# Shaping a nanobody against a PhnB-like protein

A phenylalanine on a loop of our target meets three nanobody side chains at once. That target is a PhnB-like domain-containing protein from an Erysipelotrichaceae bacterium. Every structure and binding verdict here comes from computation, with no experiment behind it.

Target sequence: MIVPFMNFHGQCEEAVLYYQKIFNFTDPFFLKFAMVPNVPFAIPEDYGNKIMFTEFTIADQKVFACDVYPGMPSNVGQSVSLNVIHSSLDDIQSWFDALSKDGIVGMPIQATTWAPQYGSCTDKYGIVWQFSWNK

Starting nanobody: QVQLQESGGGLVQAGGSLRLSCAVSGISSSDYAAYWYRQAPGKQRELVAIITMLDLTGYADSAKGRFTISRDNTKNTVYLQMDNLKPEDTAVYYCNADEGIRDYWGQGTQVTVSS

Folding the sequences together gives this model.
Amino acid sequence: MIVPFMNFHGQCEEAVLYYQKIFNFTDPFFLKFAMVPNVPFAIPEDYGNKIMFTEFTIADQKVFACDVYPGMPSNVGQSVSLNVIHSSLDDIQSWFDALSKDGIVGMPIQATTWAPQYGSCTDKYGIVWQFSWNK
Amino acid sequence: QVQLQESGGGLVQAGGSLRLSCAVSGISSSDYAAYWYRQAPGKQRELVAIITMLDLTGYADSAKGRFTISRDNTKNTVYLQMDNLKPEDTAVYYCNADEGIRDYWGQGTQVTVSS
């Protein structure tokens, strides 16, 4: 099993709550650094409330997220994207519109040679999304 | 259908130990995060411990250093080992399994710590 793991640099809780409003998953539990015994590194004074781990579900797929350890590199790339394959076009359109509202539309939802309706966008956190309606 | 059944509660003297079990059926052990909550009479339910889908564990301040959450994937059972129990730990203890779309609750098991 492969699970997408979203890495943030202090905004994980904000970002996951933003996705919850869009995708309507159950209230996620935020495992904060302060809650974890015996972490193998020094935690900065104000990092105790940052997210060591959280998990949620989008379109029946588990997704993980965290705030990366201090000093970890941060590069938002485009080599990997999240492709949401789903049977409700209304859901796909709603999710696409919400994610792209403060982001960048790549391809508007439209018919293509590989999907009856397809779209792509980058959200305000730099995550690249694709949506494929599979009827 | 998903079902959760707590056991292992009871009466224990302060300084003693108990091990709670939560037997889970109807969902794979790899598909949920598990929690222990507790609720004393007249108080709000509070988190005690979590074990994530990756078996990362976290504790409330009141439980840190005394309680240990664990999971046996072959039995699909979540445990709470409670050591050095205090009268303040007296409560009904509930397990919760969260699969991300919905969560499930057990009926609870009573823990009573006498001084």
């Amino acid at each position: 099993m492969i699970v997408p793991f979203m890495n943030f640099h202090g905004q994980c809780e904000e970002a996951v709550l933003y996705y919850q409003k869009i995708f309507n998953f159950t209230d996620p539990f935020f495992l904060k650094f302060a809650m974890v015994p015996n972490v193998p590194f020094a935690i900065p004074e104000d990092y105790g409330n940052k997210i060591m781990f959280t998990e949620f579900t989008i379109a029946d797929q588990k997704v993980f997220a965290c705030d990366v350890y201090p000093g970890m590199p941060s590069n938002v790339g485009q080599s990997v994207s999240l492709n949401v394959i789903h049977s409700s076009l209304d859901d796909i359109q709603s999710w696409f519109d919400a994610l792209s509202k403060d982001g960048i539309v790549g391809m508007p939802i439209q018919a293509t040679t590989w999907a009856p309706q397809y779209g792509s966008c980058t959200d305000k956190y730099g995550i690249v999304w694709q949506f494929s309606w599979n009827k | 259908q998903v079902q959760l059944q707590e056991s292992g509660g009871g009466l224990v003297q302060a300084g003693g130990s108990l091990r709670l079990s939560c037997a889970v059926s109807g969902i794979s052990s790899s598909d949920y995060a598990a929690y222990w909550y507790r609720q004393a009479p007249g108080k709000q339910r509070e988190l005690v411990a979590i074990i994530t889908m990756l078996d990362l564990t976290g504790y409330a301040d009141s439980a840190k250093g005394r309680f240990t959450i664990s999971r046996d994937n072959t039995k699909n059972t979540v445990y709470l080992q409670m050591d050095n129990l205090k009268p303040e730990d007296t409560a009904v203890y509930y397990c919760n399994a969260d699969e991300g779309i919905r969560d499930y609750w057990g009926q609870g098991t009573q823990v009573t710590v006498s001084s």

Numbering is sequential, rather than by an antibody scheme. That phenylalanine is the target's Phe29, met by the binder's Tyr35, Leu47 and Ile50. The binder's CDR2 also covers target Phe53 and Phe64, while CDR3 lies by target Thr26. Each step alters the template, our best design so far.

## 1. Position 53

We change the binder's Met53 to Ile, in CDR2, and predicted affinity is higher. Methionine lies against target Glu55 and Lys62. Isoleucine gives up Lys62 but reaches Phe53 and Phe64, keeping the backbone hydrogen bond to Glu55. Its compact, branched shape probably suits those rings. This becomes the template.

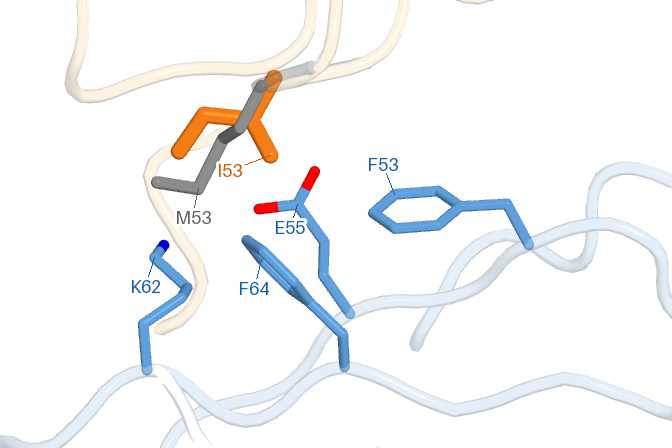
Met53 to Ile beside target Phe53, Glu55, Lys62 and Phe64, with the old side chain gray, the new orange and the target blue. Dashes in these pictures mark polar contacts in a single prediction; the discussion ignores those that don't recur across predictions.

## 2. Positions 53, 56 and 102

Ile53 to Leu, Leu56 to Thr and Arg102 to Tyr together score below the template. Leu53 loses target Phe53 and the hydrogen bond to Glu55, while Thr56 trades Phe53 for Leu31. Neither residue at CDR3 position 102 makes lasting contact. Uncovering Phe53 may be the cost, though no change is isolated.

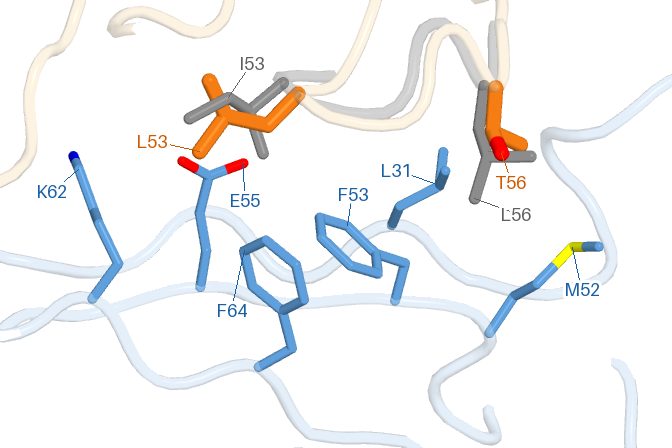
Ile53 to Leu and Leu56 to Thr near target Leu31, Phe53, Glu55 and Phe64.

## 3. Positions 52, 56 and 58

With Thr52 to Ala, Leu56 to Arg and Gly58 to Ser, predicted affinity is far lower. No reliable binding arrangement emerges. In the template, Thr52 and Leu56 both rest on target Phe53, and Gly58 grazes Leu31 and Met35. Less bulk and a new charge may suit this greasy patch poorly.

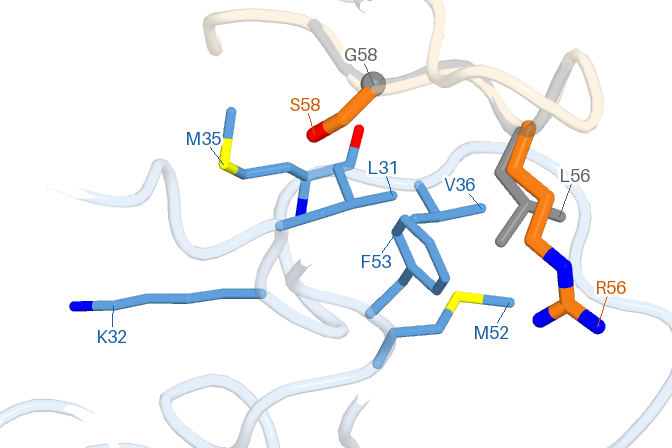
Leu56 to Arg and Gly58 to Ser, overlaid on the template's pose, near target Leu31, Met35 and Phe53.

## 4. Positions 53, 54 and 98

Ile53 to Val, Leu54 to Tyr and Asp98 to Glu score far below the template, and the model cannot place the binder confidently. Ile53 and Leu54 share target Phe53 and Phe64, so shrinking one and enlarging the other could spoil the fit. Asp98, in CDR3, has no stable contact to lose.

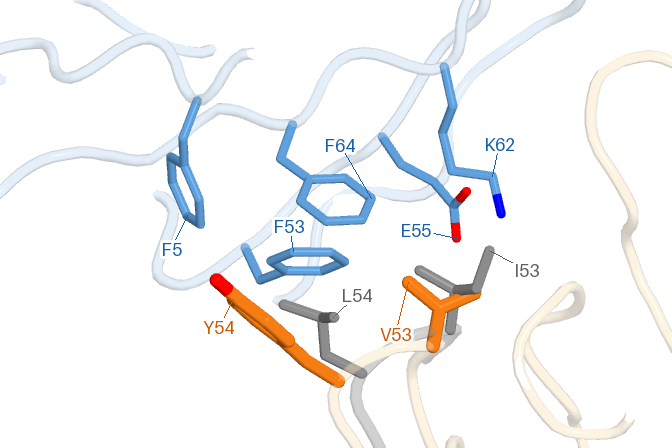
Ile53 to Val and Leu54 to Tyr near target Phe5, Phe53 and Phe64.

## 5. Positions 52, 53 and 102

The combination of Thr52 to Tyr, Ile53 to Glu and Arg102 to Phe is predicted to be very harmful. The docking becomes uncertain, so we can only infer why. Tyrosine may crowd target Phe53, and glutamate would bring negative charge next to target Glu55.

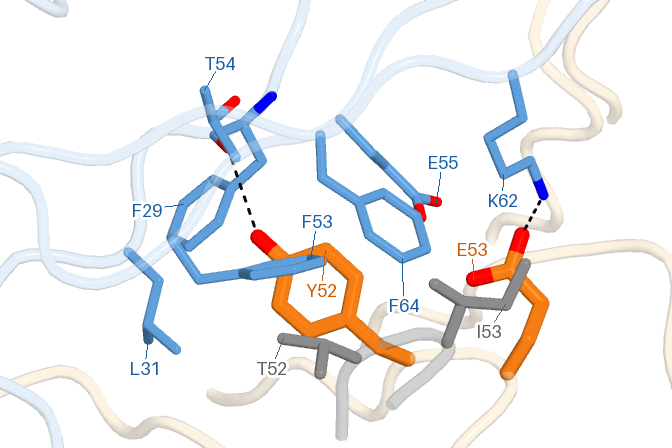
Thr52 to Tyr and Ile53 to Glu near target Phe29, Phe53, Glu55 and Phe64.

## 6. Position 100

Gly100 to Phe, in CDR3, is predicted to destabilize the complex. The backbone still hydrogen-bonds to target Thr26, the ring reaches Glu55 and Phe56, and binder Asp31 gains a salt bridge to target Lys62. However, binder Ile53 loses target Phe53, and Glu99 loses its backbone bond to Lys62. The added bulk seems to disturb the neighboring fit.

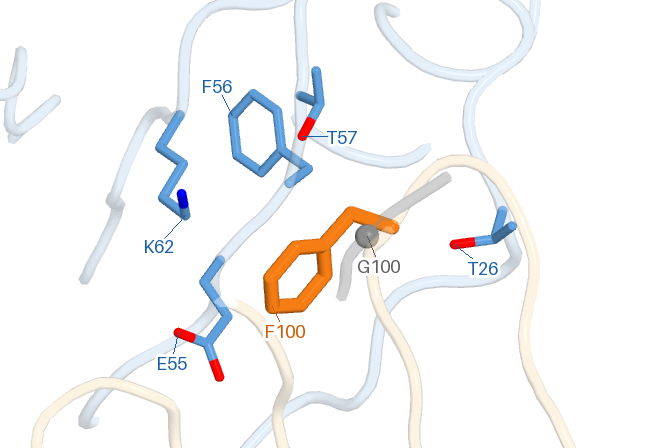
Gly100 to Phe near target Thr26, Glu55, Phe56 and Lys62.

## 7. Position 53

For Ile53 to Trp, predicted affinity is much lower. Tryptophan keeps target Glu55 and Phe64 and adds Met1, Val3 and Lys62, while CDR3 gains hydrogen bonds to Thr26. Yet it leaves target Phe53. Covering that ring may matter more than touching many residues.

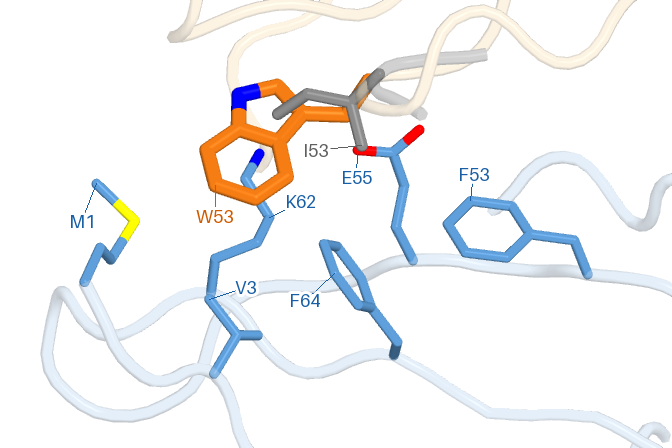
Ile53 to Trp among target Met1, Val3, Phe53, Glu55, Lys62 and Phe64.

## 8. Position 59

Tyr59 to Trp scores far below the template. This CDR2 tyrosine lies on target Pro37 and pairs its backbone with that of Met35. With tryptophan, no dependable complex is modelled, perhaps because the larger ring does not fit.

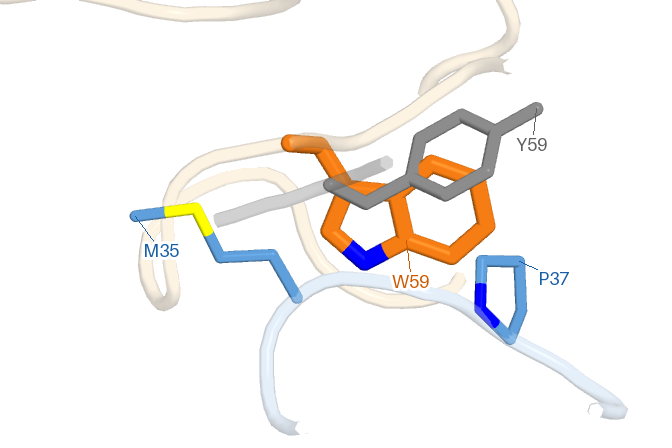
Tyr59 to Trp beside target Met35 and Pro37.

## 9. Position 59

Tyr59 to Arg is predicted to be harmful. Arginine keeps both contacts, with target Met35 and Pro37, but the binder's framework Lys64 loses its hydrogen bond to the backbone of target Ala34. A flexible, charged chain may also sit less well on proline than a ring does.

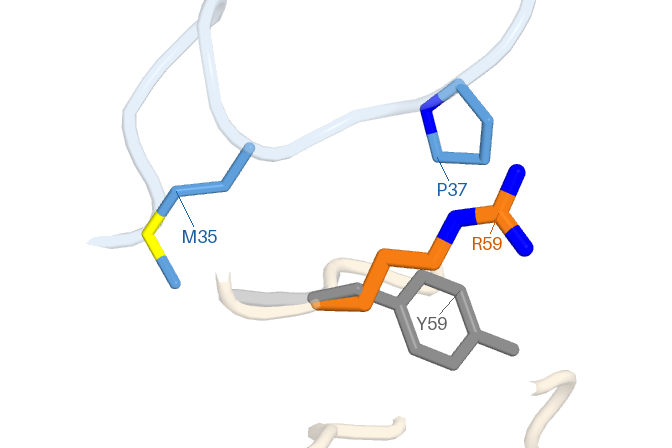
Tyr59 to Arg beside target Met35 and Pro37.

## 10. Position 59

Changing Tyr59 to Asn lowers predicted affinity. The backbone bond to target Met35 survives, but the short side chain leaves Pro37 uncovered. Together, these substitutions suggest that tyrosine's size and flat face both count.

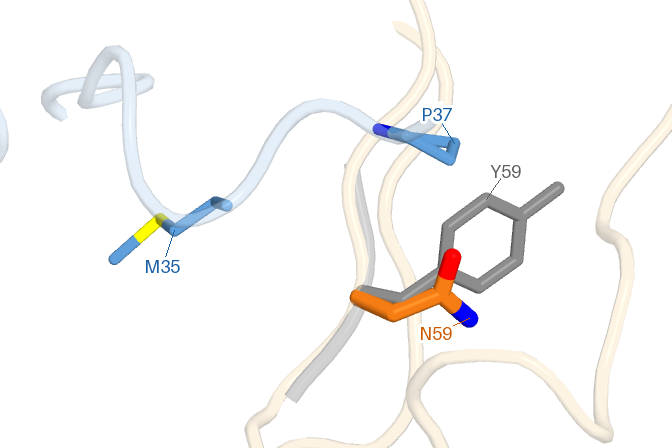
Tyr59 to Asn beside target Met35 and Pro37.

## 11. Positions 50, 56 and 58

Ile50 to Arg, Leu56 to Tyr and Gly58 to Arg are predicted to destabilize the complex severely, leaving its geometry unresolved. In the template, Ile50 covers target Phe29 and Leu56 covers Phe53. Arginines and a bulky ring may overfill this hydrophobic area, but we cannot apportion blame.

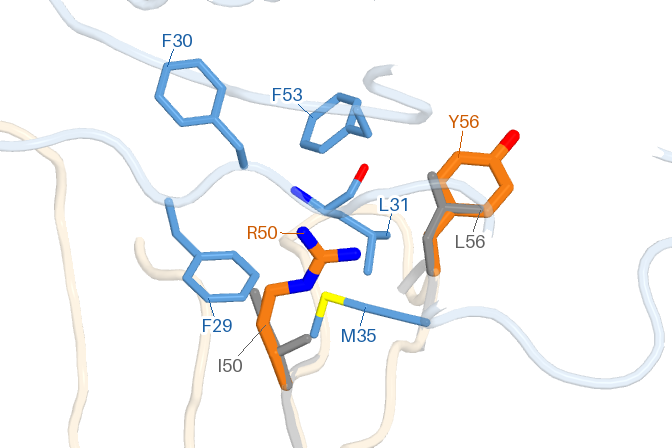
Leu56 to Tyr and Ile50 to Arg, overlaid on the template's pose, near target Phe29, Leu31 and Phe53.

## 12. Positions 54, 58 and 100

Next come Leu54 to Phe, Gly58 to Leu and Gly100 to Phe, which score far below the template. No convincing pose is found. Phe100 is already unfavorable alone, and the other changes may add crowding near target Phe53, Phe64 and Met35.

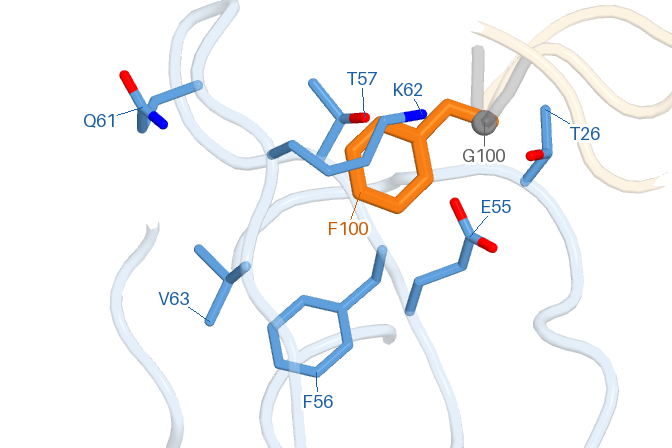
Gly100 to Phe, overlaid on the template's pose, near target Thr26, Glu55, Phe56 and Lys62.

## 13. Position 98

Asp98 to Arg is predicted to stabilize the complex. Aspartate has no consistent partner, whereas arginine brushes target Asp27 and Phe29. Binder Ile101 gains contact with target Thr26, while Glu99 and Gly100 lose backbone bonds to target Lys62 and Thr26. These contacts hardly explain the gain, though positive charge near Asp27 could help. Arg98 joins Ile53 in the template.

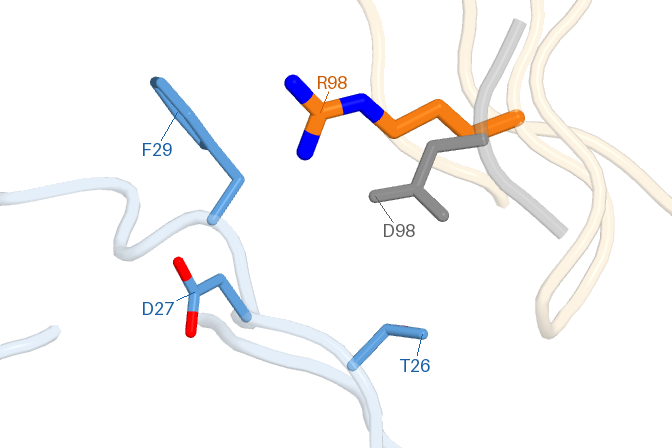
Asp98 to Arg near target Thr26, Asp27 and Phe29.

## 14. Position 56

Leu56 to Ile is predicted to be harmless, scoring about level with the template. Isoleucine keeps target Phe53 and adds Leu31 and Met52, with no evident benefit. Either side chain seems to suit this patch, and the template keeps leucine.

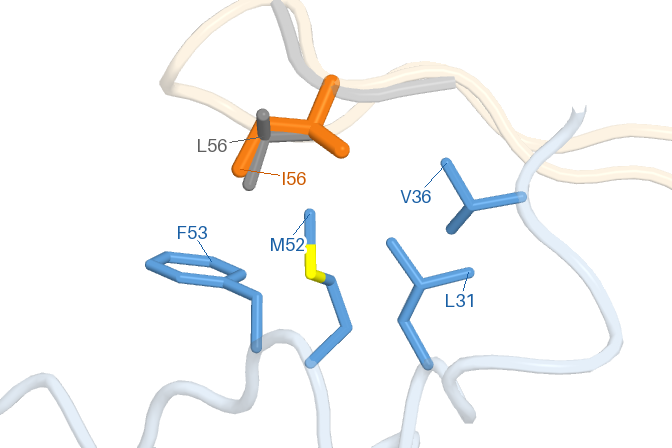
Leu56 to Ile near target Leu31, Val36, Met52 and Phe53.

## 15. Positions 56, 57 and 101

Leu56 to Ile, Thr57 to Pro and Ile101 to Asp together score above the template. Ile56 extends from target Phe53 to Leu31, Val36 and Met52. Pro57, like threonine, only skims Met35, Val36 and Pro37, but may stiffen CDR2. Asp101 keeps isoleucine's contact with target Thr26 and adds hydrogen bonds to its backbone and side chain. Since Ile56 alone is neutral, the gain probably needs one or both of the other changes. All three are kept.

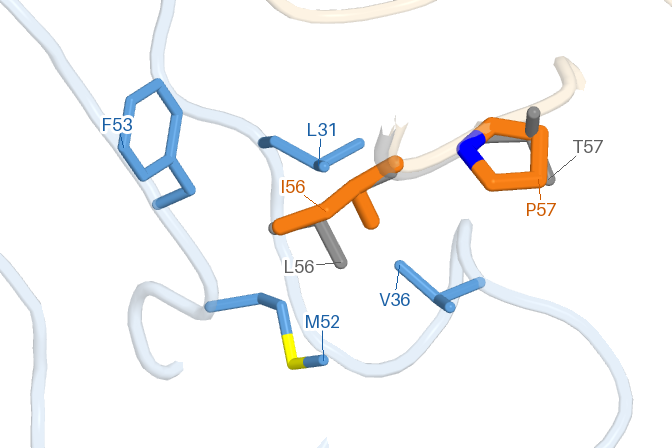
Leu56 to Ile and Thr57 to Pro near target Leu31, Val36, Met52 and Phe53.

## What this target wants

The best design carries Met53 to Ile, Leu56 to Ile, Thr57 to Pro, Asp98 to Arg and Ile101 to Asp. Its interface is confidently modelled, and its predicted affinity is far higher than at the start.

Final nanobody: QVQLQESGGGLVQAGGSLRLSCAVSGISSSDYAAYWYRQAPGKQRELVAIITILDIPGYADSAKGRFTISRDNTKNTVYLQMDNLKPEDTAVYYCNAREGDRDYWGQGTQVTVSS

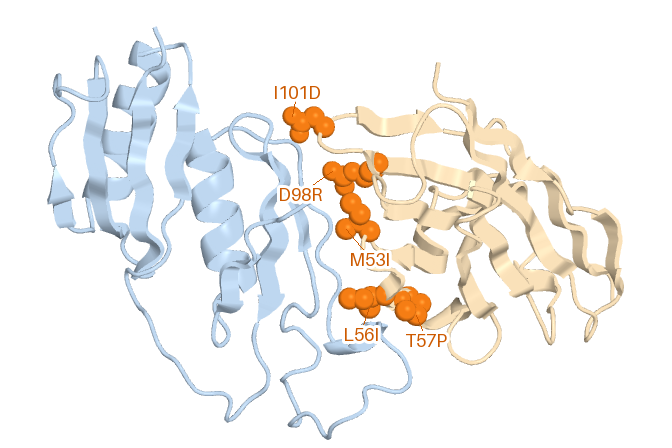
The final complex, with the target pale blue, the binder pale orange and the changed side chains as orange spheres.

The predictions favor a snug hydrophobic center. Binder Tyr35, Leu47 and Ile50 surround target Phe29. Binder Thr52, Ile53, Leu54 and leucine or isoleucine at 56 cover target Phe53, with Ile53 and Leu54 also reaching Phe64.

At the edges, they favor binder Tyr59 against target Pro37, and polar partners for the target's backbone: Lys64 for Ala34 and, in the final model, Arg98 for Asp27 and Asp101 for Thr26.

They disfavor large rings at binder positions 53 and 100, and tryptophan, arginine or asparagine at 59. More tentatively, since those changes come in groups, they argue against adding charge or bulk to the hydrophobic center or enlarging Gly58.